Student: Which surface of the target does this minibinder cover? The target is quercetin 2,3-dioxygenase from Klebsiella variicola: MSKPEPSADVLAIQCIALQPQLPGLPIPYWIPNDEGERWLLAGMVMNILARPVDNNQQYEIVTWTGGRDAGLPLHAHQQAQQALYLVAGQASLWLNGQHYQLQTGDYVSIPPGYEVAFRCKAHRTRLLHFISGGALTPALCAAAVPWAGYIQPAGIAAPLSVSQKQTIAGLTALRWAEDSWPTTWPAAGAVSALPGGRRPYVLCKFTQILQIPQG
The starting binder is: MSDEDEYSEEELEEIERDYKEEVERQKENFRKQVGKNLRLIESILNSEGELSEESIEEIKLKLRFIGEIVKLFKKNPRIHKKGYEKMKRR

Modelled complex:
């Protein structure tokens, strides 16, 4: 005696339940916020949202969630275009010889060869990290451990070890700087306002757009 | 620069709330992650007549991922509690 075959609706439901995962090939998928493949690295939780294998080698997307002082130390990738977006919390950014304080909603573009670092300045700081052209995420995972949680372990600002840095740099065209968070880099936008309190022209254009409502 | 070690009362309350929530989420997330990885392994086994070396390495990776998640399930509440207590004393 054979068992009845499942209906097409039951099979479709089973297929949908399998799709909330990284697919390993270039097909449509989604990652609900409470899902994802999570790793612990550098005192932060790295949630993998896109790997090169998932999109014909075009890009990688991860989020970082970290507590105060956790971060990715100063590095340059010779091939990868990187971008950072501050989703929540506060972060310091080192970029190409300058030091910035990021606000929620800020976007950063980092072309290949430019030195960059970020450091979380608040509990549960979250950044979106976009990477194209370098397979950076697989190298990071090789130095990371799987993590079951959504946030970093309490009280840990665990810097990358020498061994972890060597592992990453051996797998991708990334070079770590000797000074992870340079204190000698000047603060960007620390130049005093022009006489009369005016902001630099480029920054004022963006800020003025965001302040359109006149209450 | 070394003065950034102090947490405000509001920060400590938020941190404590978040870690209590994280401990509760571990129970459900453990089942979700183990179950999903087991289904992914089953999918690999069902999609090939003979397993390639690449498929075998993928299965090994997923089994390692499951093992680490299981280890952390028993440890996570204690790790968070110890870390939180250190932050309060600092």
């Amino acid at each position: 005696m054979s068992k009845p075959e499942p209906s097409a609706d039951v099979l479709a439901i089973q297929c949908i339940a399998l799709q909330p995962q990284l697919p390993g090939l270039p097909i449509p998928y989604w990652i609900p916020n409470d899902e994802g493949e999570r790793w612990l690295l550098a005192g932060m939780v790295m949630n993998i949202l896109a790997r090169p294998v998932d999109n014909n080698q075009q890009y990688e997307i991860v989020t970082w969630t970290g507590g105060r002082d956790a971060g990715l130390p100063l590095h340059a990738h010779q091939q990868a275009q990187q971008a950072l977006y501050l989703v929540a919390g506060q972060a310091s950014l080192w970029l190409n010889g300058q030091h910035y304080q990021l606000q929620t909603g800020d976007y950063v573009s980092i072309p290949p060869g430019y030195e960059v670092a970020f450091r979380c300045k608040a509990h549960r700081t979250r950044l979106l990290h976009f990477i194209s052209g370098g397979a950076l995420t697989p190298a990071l995972c090789a130095a990371a451990v799987p993590w079951a949680g959504y946030i970093q372990p309490a009280g840990i600002a665990a810097p990358l070890s020498v061994s972890q840095k060597q592992t990453i740099a051996g797998l991708t065209a990334l070079r770590w700087a000797e000074d992870s968070w340079p204190t000698t880099w000047p603060a960007a936008g620390a130049v005093s306002a022009l006489p009369g309190g005016r902001r630099p022209y480029v920054l004022c254009k963006f800020t003025q757009i965001l302040q359109i409502p006149q209450g | 620069m070394s003065d950034e070690d102090e947490y405000s009362e509001e920060e400590l309350e938020e941190i404590e709330r978040d870690y209590k929530e994280e401990v509760e989420r571990q129970k459900e997330n453990f089942r979700k992650q183990v179950g999903k990885n087991l289904r992914l392994i089953e999918s690999i086994l069902n999609s090939e007549g003979e397993l390639s070396e690449e498929s075998i390495e993928e299965i090994k990776l997923k089994l390692r991922f499951i093992g680490e998640i299981v280890k952390l399930f028993k440890k996570n509440p204690r790790i968070h509690k110890k870390g939180y207590e250190k932050m309060k004393r600092r």

Tutor: Its two helices lie against a mostly loop-built surface, including target Arg68, His123, Arg124 and the stretch from Pro146 to Gly155. All structures and binding effects here are computed, not measured. Each step edits the template, the best binder so far.

Student: What does D18Y do?

Tutor: Binder Asp18 hydrogen-bonds to target His123 and forms a salt bridge with Arg124. The variant underperforms in silico, with no reliable pose. Tyrosine probably cannot replace that charge pairing.

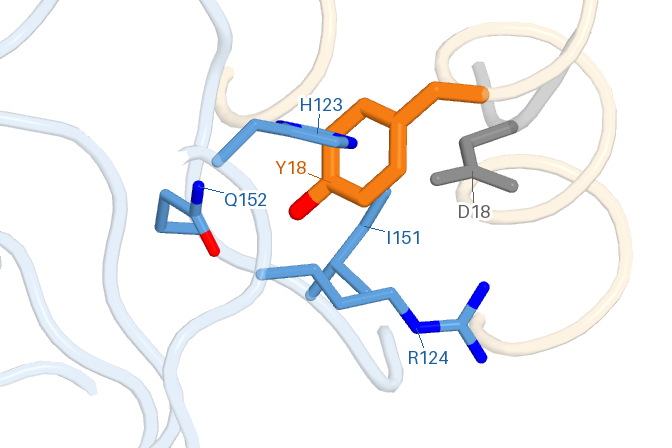
D18Y is overlaid on the template's pose near target His123, Arg124, Ile151 and Gln152, with the old side chain gray, the new one orange and the target blue. Only one of the repeated predictions is pictured each time, with dashes for its possible hydrogen bonds; the discussion ignores those that don't recur across predictions.

Student: And E6D+Y7V+E14K?

Tutor: Binder Glu6 and Tyr7 touch target Arg68, while Glu14 rests against target His123. Together the edits underperform in silico. The placement becomes uncertain, and no single edit can be blamed.

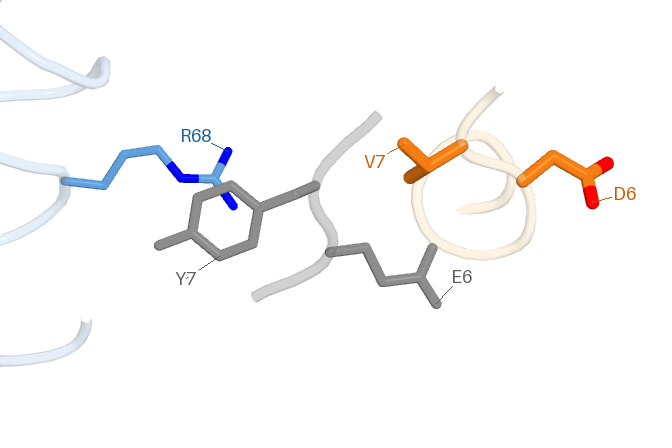
Y7V and E6D are overlaid on the template's pose beside target Arg68.

Student: How about G83I+Y84S?

Tutor: Both binder residues graze target Ala154, and Gly83 also grazes Gly155. The pair underperforms in silico, leaving no dependable pose to explain why.

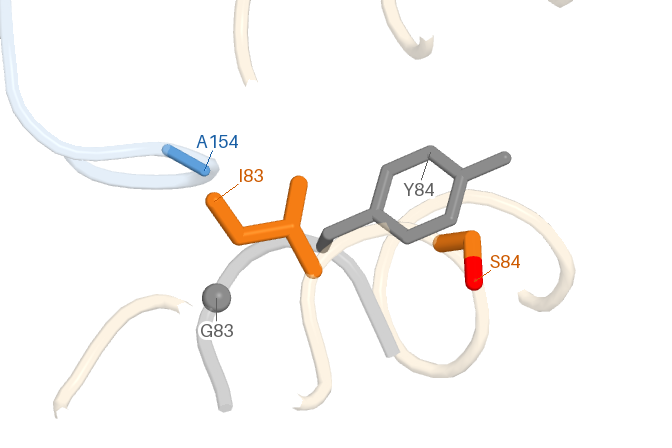
G83I and Y84S are overlaid on the template's pose near target Ala154.

Student: What about I15M+K32E+M87L?

Tutor: Binder Ile15 touches target His123, Lys32 pairs with target Glu35, and Met87 lies on target Ala154 and Gly155. Performance is about level in silico, though the pose is uncertain. The template stays.

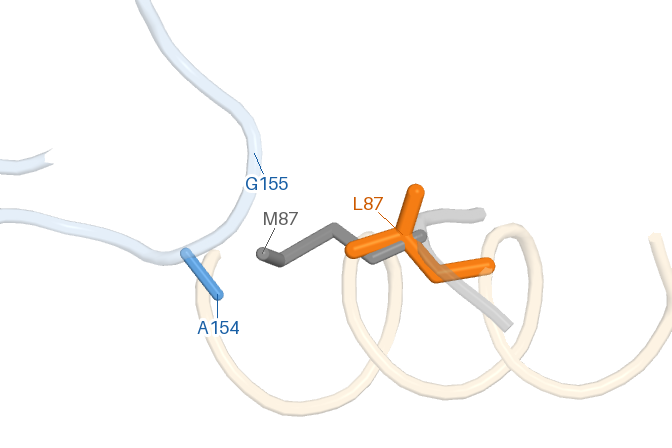
M87L is overlaid on the template's pose by target Ala154 and Gly155.

Student: What does E14K do alone?

Tutor: It replaces the glutamate against target His123, and it underperforms in silico. No clear pose emerges, but a positive charge may be unwelcome near target Arg68 and Arg124.

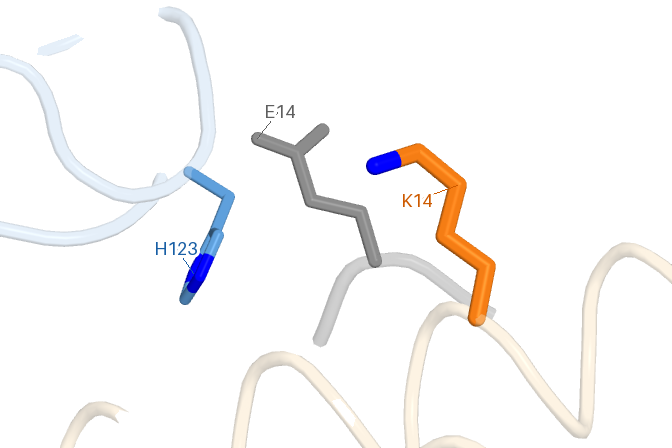
E14K is overlaid on the template's pose beside target His123.

Student: And E68W?

Tutor: Binder Glu68 leans on target Pro146. Tryptophan underperforms in silico, without a trustworthy pose; its ring may be too bulky here.

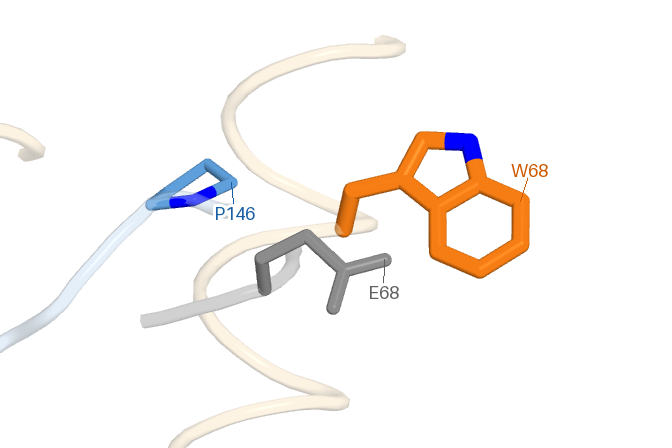
E68W is overlaid on the template's pose beside target Pro146.

Student: What happens with E22D+Q26M+N76S?

Tutor: Binder Glu22 lies along target Gly149 to Ile151, hydrogen-bonding to the Tyr150 backbone. Gln26 and Asn76 only skim the loop around target Ala148. This variant outperforms by a wide margin in silico and becomes the template.

The pose shifts. Asp22 bonds to the backbones of both target Tyr150 and Ile151, Met26 covers Ala148 and Gly149, and Ser76 meets Trp147 and bonds to the Ala148 backbone. Binder Leu72 and Phe73 also reach Ala148, while Tyr19 loses contacts. Shorter polar side chains may let the loop sit closer, though the credit is shared.

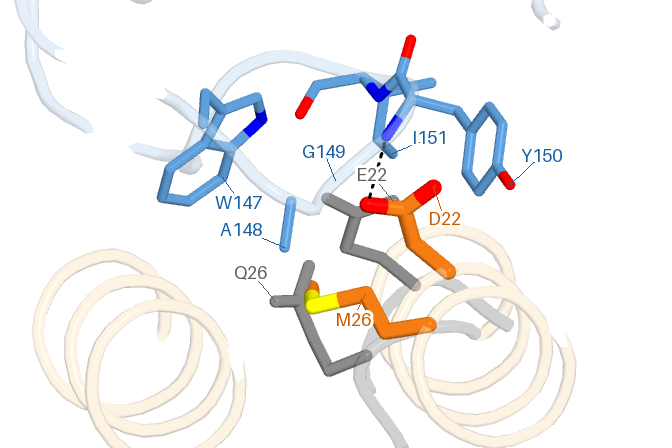
E22D and Q26M are shown with target Trp147 through Ile151.

Student: What about Y19W?

Tutor: Binder Tyr19 now just brushes target Ile151. The edit makes little difference in silico and is dropped. Tryptophan also merely brushes Ile151, so its extra surface seems unused.

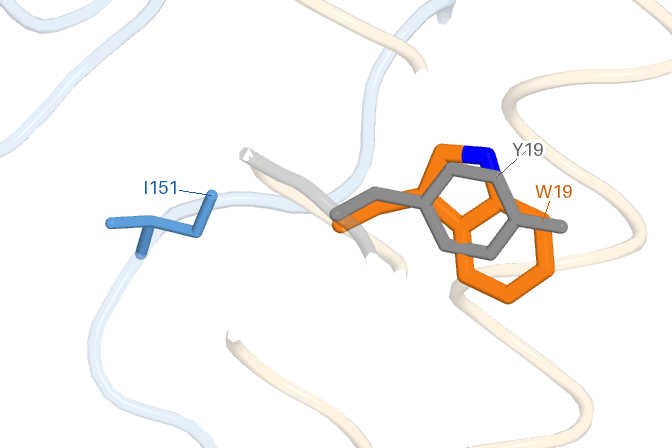
Y19W is shown beside target Ile151.

Student: And M26S+Y84L?

Tutor: Binder Met26 covers target Ala148 and Gly149, while Tyr84 grazes Ala154. These edits underperform in silico. Leu84 gains packing on Ala154, but Ser26 loses Gly149, and the shifted pose takes binder Leu72 and Phe73 off Ala148. Thinner packing around that alanine is a plausible cause.

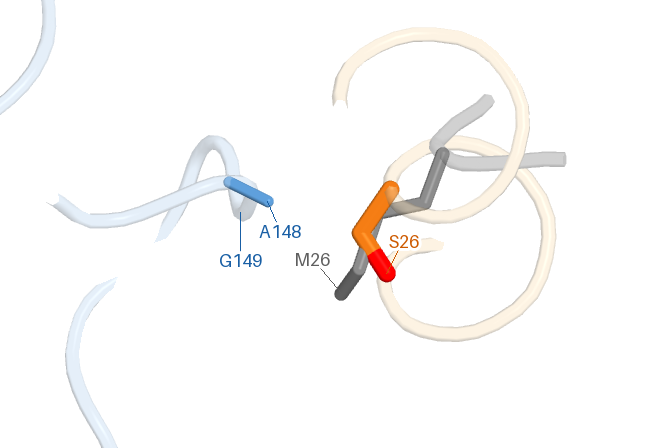
M26S is shown with target Ala148 and Gly149.

Student: How does Q33R+R78K fare?

Tutor: Binder Gln33 touches target Gln19, and Arg78 has no lasting contact. The pair outperforms in silico and is carried forward. Arg33 skims target Ala17 to Pro20, while Lys78 stays uninvolved. Binder Asn29 gains a hydrogen bond to target Tyr150, and Phe65 reaches target Ile16. These indirect gains may help, but neither edit is isolated.

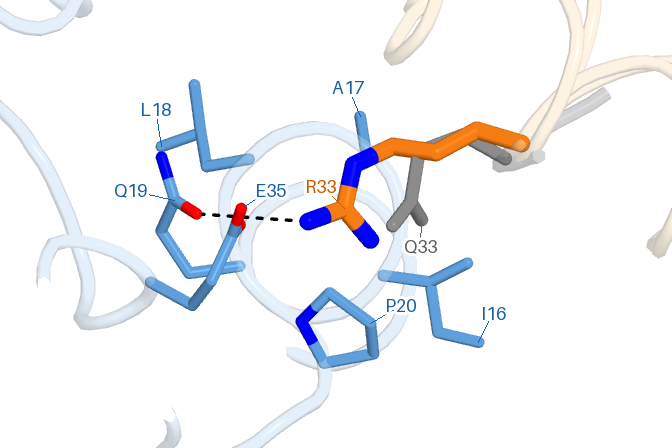
Q33R is shown with target Ile16 through Pro20 and Glu35.

Student: What about E14L+N29A+I79Y?

Tutor: Binder Glu14 touches target His123, Asn29 bonds to Tyr150, and Ile79 sits on Trp147 and Pro153. In silico, the variant underperforms badly. Leu14 and Tyr79 keep those partners, but Ala29 cannot make the side-chain hydrogen bond. That loss may contribute, as may binder Phe73 leaving target Ala148.

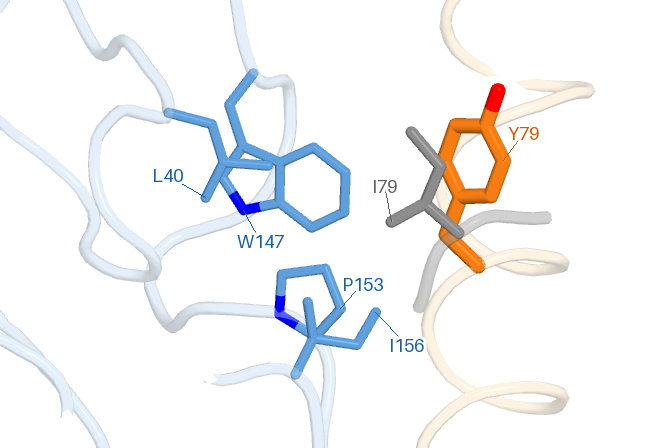
I79Y is shown among target Leu40, Trp147, Pro153 and Ile156.

Student: And D22E+L72F?

Tutor: Binder Asp22 holds the backbone of target Tyr150 and Ile151; Leu72 nestles against target Leu18 and Pro146 to Ala148. The pair underperforms heavily in silico, with no reliable pose. Both side chains grow, so either could crowd the loop.

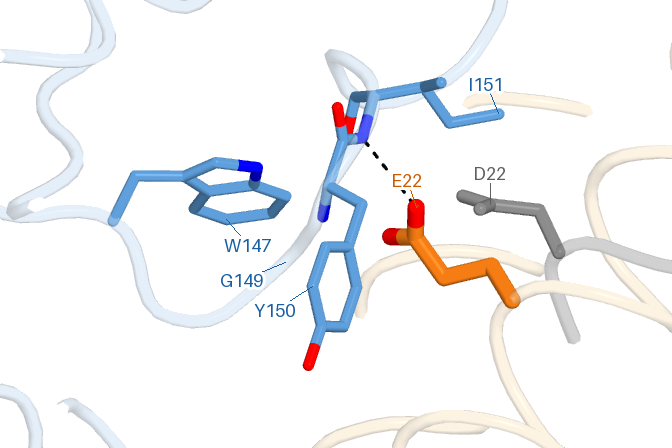
D22E is shown with target Trp147, Gly149, Tyr150 and Ile151.

Student: What does D22I+F65I do?

Tutor: It replaces that same aspartate, along with binder Phe65, which rests on target Ile13 and Ile16. It underperforms severely in silico. The pose is uncertain, but isoleucine's side chain cannot accept hydrogen bonds from the target backbone, a likely cost at position 22.

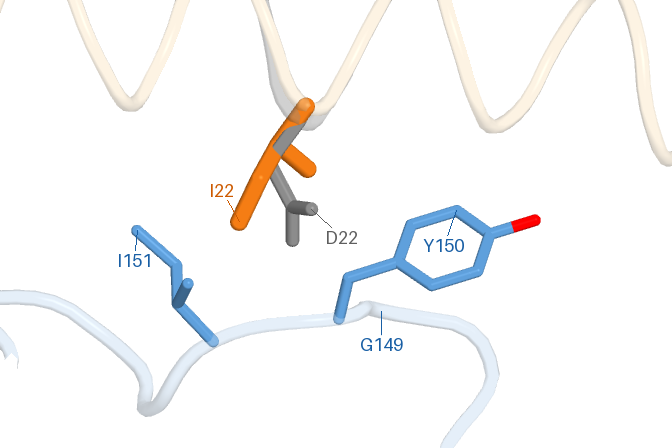
D22I is shown with target Gly149, Tyr150 and Ile151.

Student: How about H80V?

Tutor: Binder His80 lies against target Trp147 and Ile151. This single edit underperforms by a large margin in silico. Val80 makes no lasting contact, the pose shifts, and binder Asp22, Met26 and Leu72 lose some packing. Valine seems too short to brace the loop.

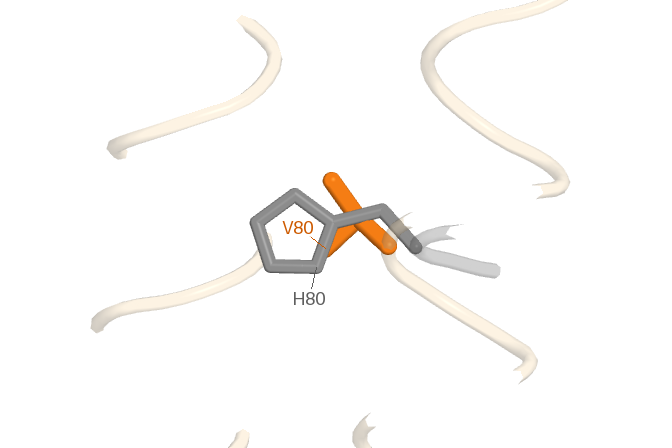
H80V is shown with the old binder overlaid on the new pose and no target residue near enough to draw.

Student: And F73Y?

Tutor: Binder Phe73 packs against target Ala148. Tyrosine outperforms it in silico and joins the template. The ring keeps that contact, and distant binder Tyr7 gains a hydrogen bond to the backbone of target Arg68. The local contacts do not explain the improvement.

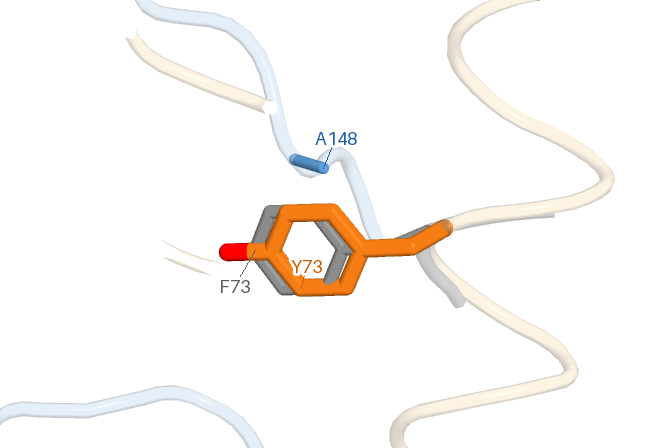
F73Y is shown beside target Ala148.

Student: What about R64E+F65I+M87Q?

Tutor: Binder Arg64 pairs with target Asp9 and touches Ile13, Phe65 covers Ile13 and Ile16, and Met87 lies on Ala154 and Gly155. The result is roughly even in silico, so the template stands. The salt bridge goes and packing thins, while binder Gly83 gains a backbone hydrogen bond to target Gly155, perhaps compensating. Since F65I is tolerated here, D22I looks the likelier problem in their joint step.

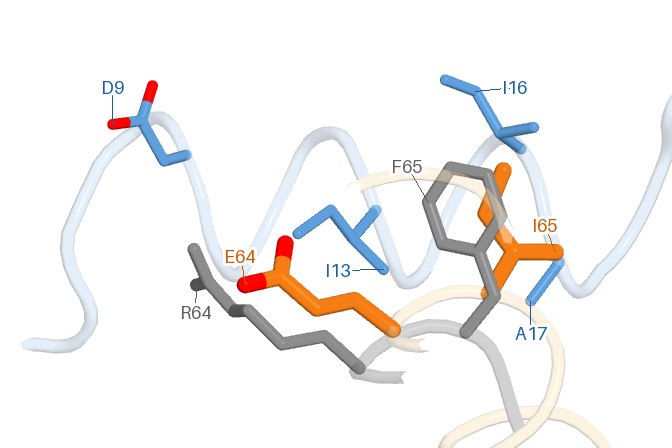
F65I and R64E are shown with target Asp9, Ile13, Ile16 and Ala17.

Student: And Y19Q+M26Y?

Tutor: Binder Tyr19 brushes target Ile151, and Met26 covers Ala148 and Gly149. In silico the pair underperforms sharply, with no dependable pose. A rigid ring may fit the loop less well than flexible methionine, though Y19Q could also matter.

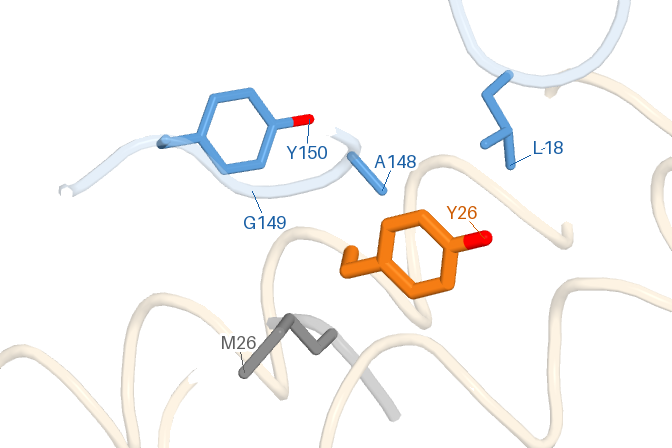
M26Y is shown with target Leu18, Ala148, Gly149 and Tyr150.

Student: What happens with R64K+S76A+K86F?

Tutor: Binder Arg64 pairs with target Asp9, Ser76 bonds to the Ala148 backbone, and Lys86 grazes Gly155. The combination underperforms greatly in silico. Phe86 settles on Gly155, but the pose shifts and both Lys64 and Ala76 lose steady contact. Since losing the Asp9 salt bridge is tolerated in another step, the missing serine hydroxyl is the stronger suspect.

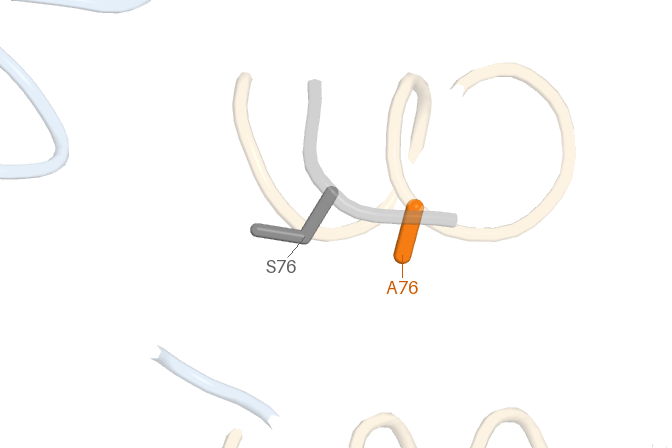
S76A is shown with the old binder overlaid on the new pose and no target residue near enough to draw.

Student: Which design is best overall?

Tutor: The one carrying E22D+Q26M+N76S+Q33R+R78K+F73Y, which far outperforms the start in silico and has a confidently predicted interface: MSDEDEYSEEELEEIERDYKEDVERMKENFRKRVGKNLRLIESILNSEGELSEESIEEIKLKLRFIGEIVKLYKKSPKIHKKGYEKMKRR

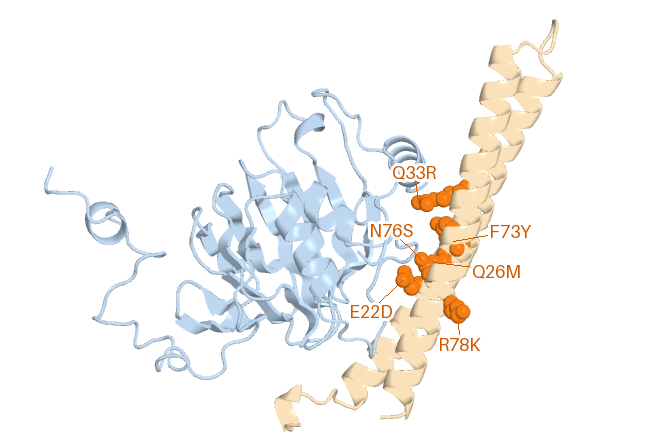
The final complex shows the target in pale blue, the binder in pale orange and the changed side chains as orange spheres.

Student: So what does this target want from a binder?

Tutor: The predictions favor a close fit to the target loop from Trp147 to Ile151. On the binder, that means short hydrogen-bonding Asp22 and Ser76 against the loop's backbone, Asn29 at target Tyr150, and packing from Met26, Leu72, Tyr73, Ile79 and His80. They also favor acidic Asp18 by target His123 and Arg124, with binder Arg33 reaching the backbone of target Ala17. Binder positions 64, 65 and 87 appear more forgiving.

They disfavor lysine at binder position 14, aromatic bulk at 18 or 68, and valine at 80. With less certainty, because those edits come in groups, they argue against lengthening Asp22 or Leu72, putting serine or tyrosine at 26, or removing the polar groups at 22, 29 and 76.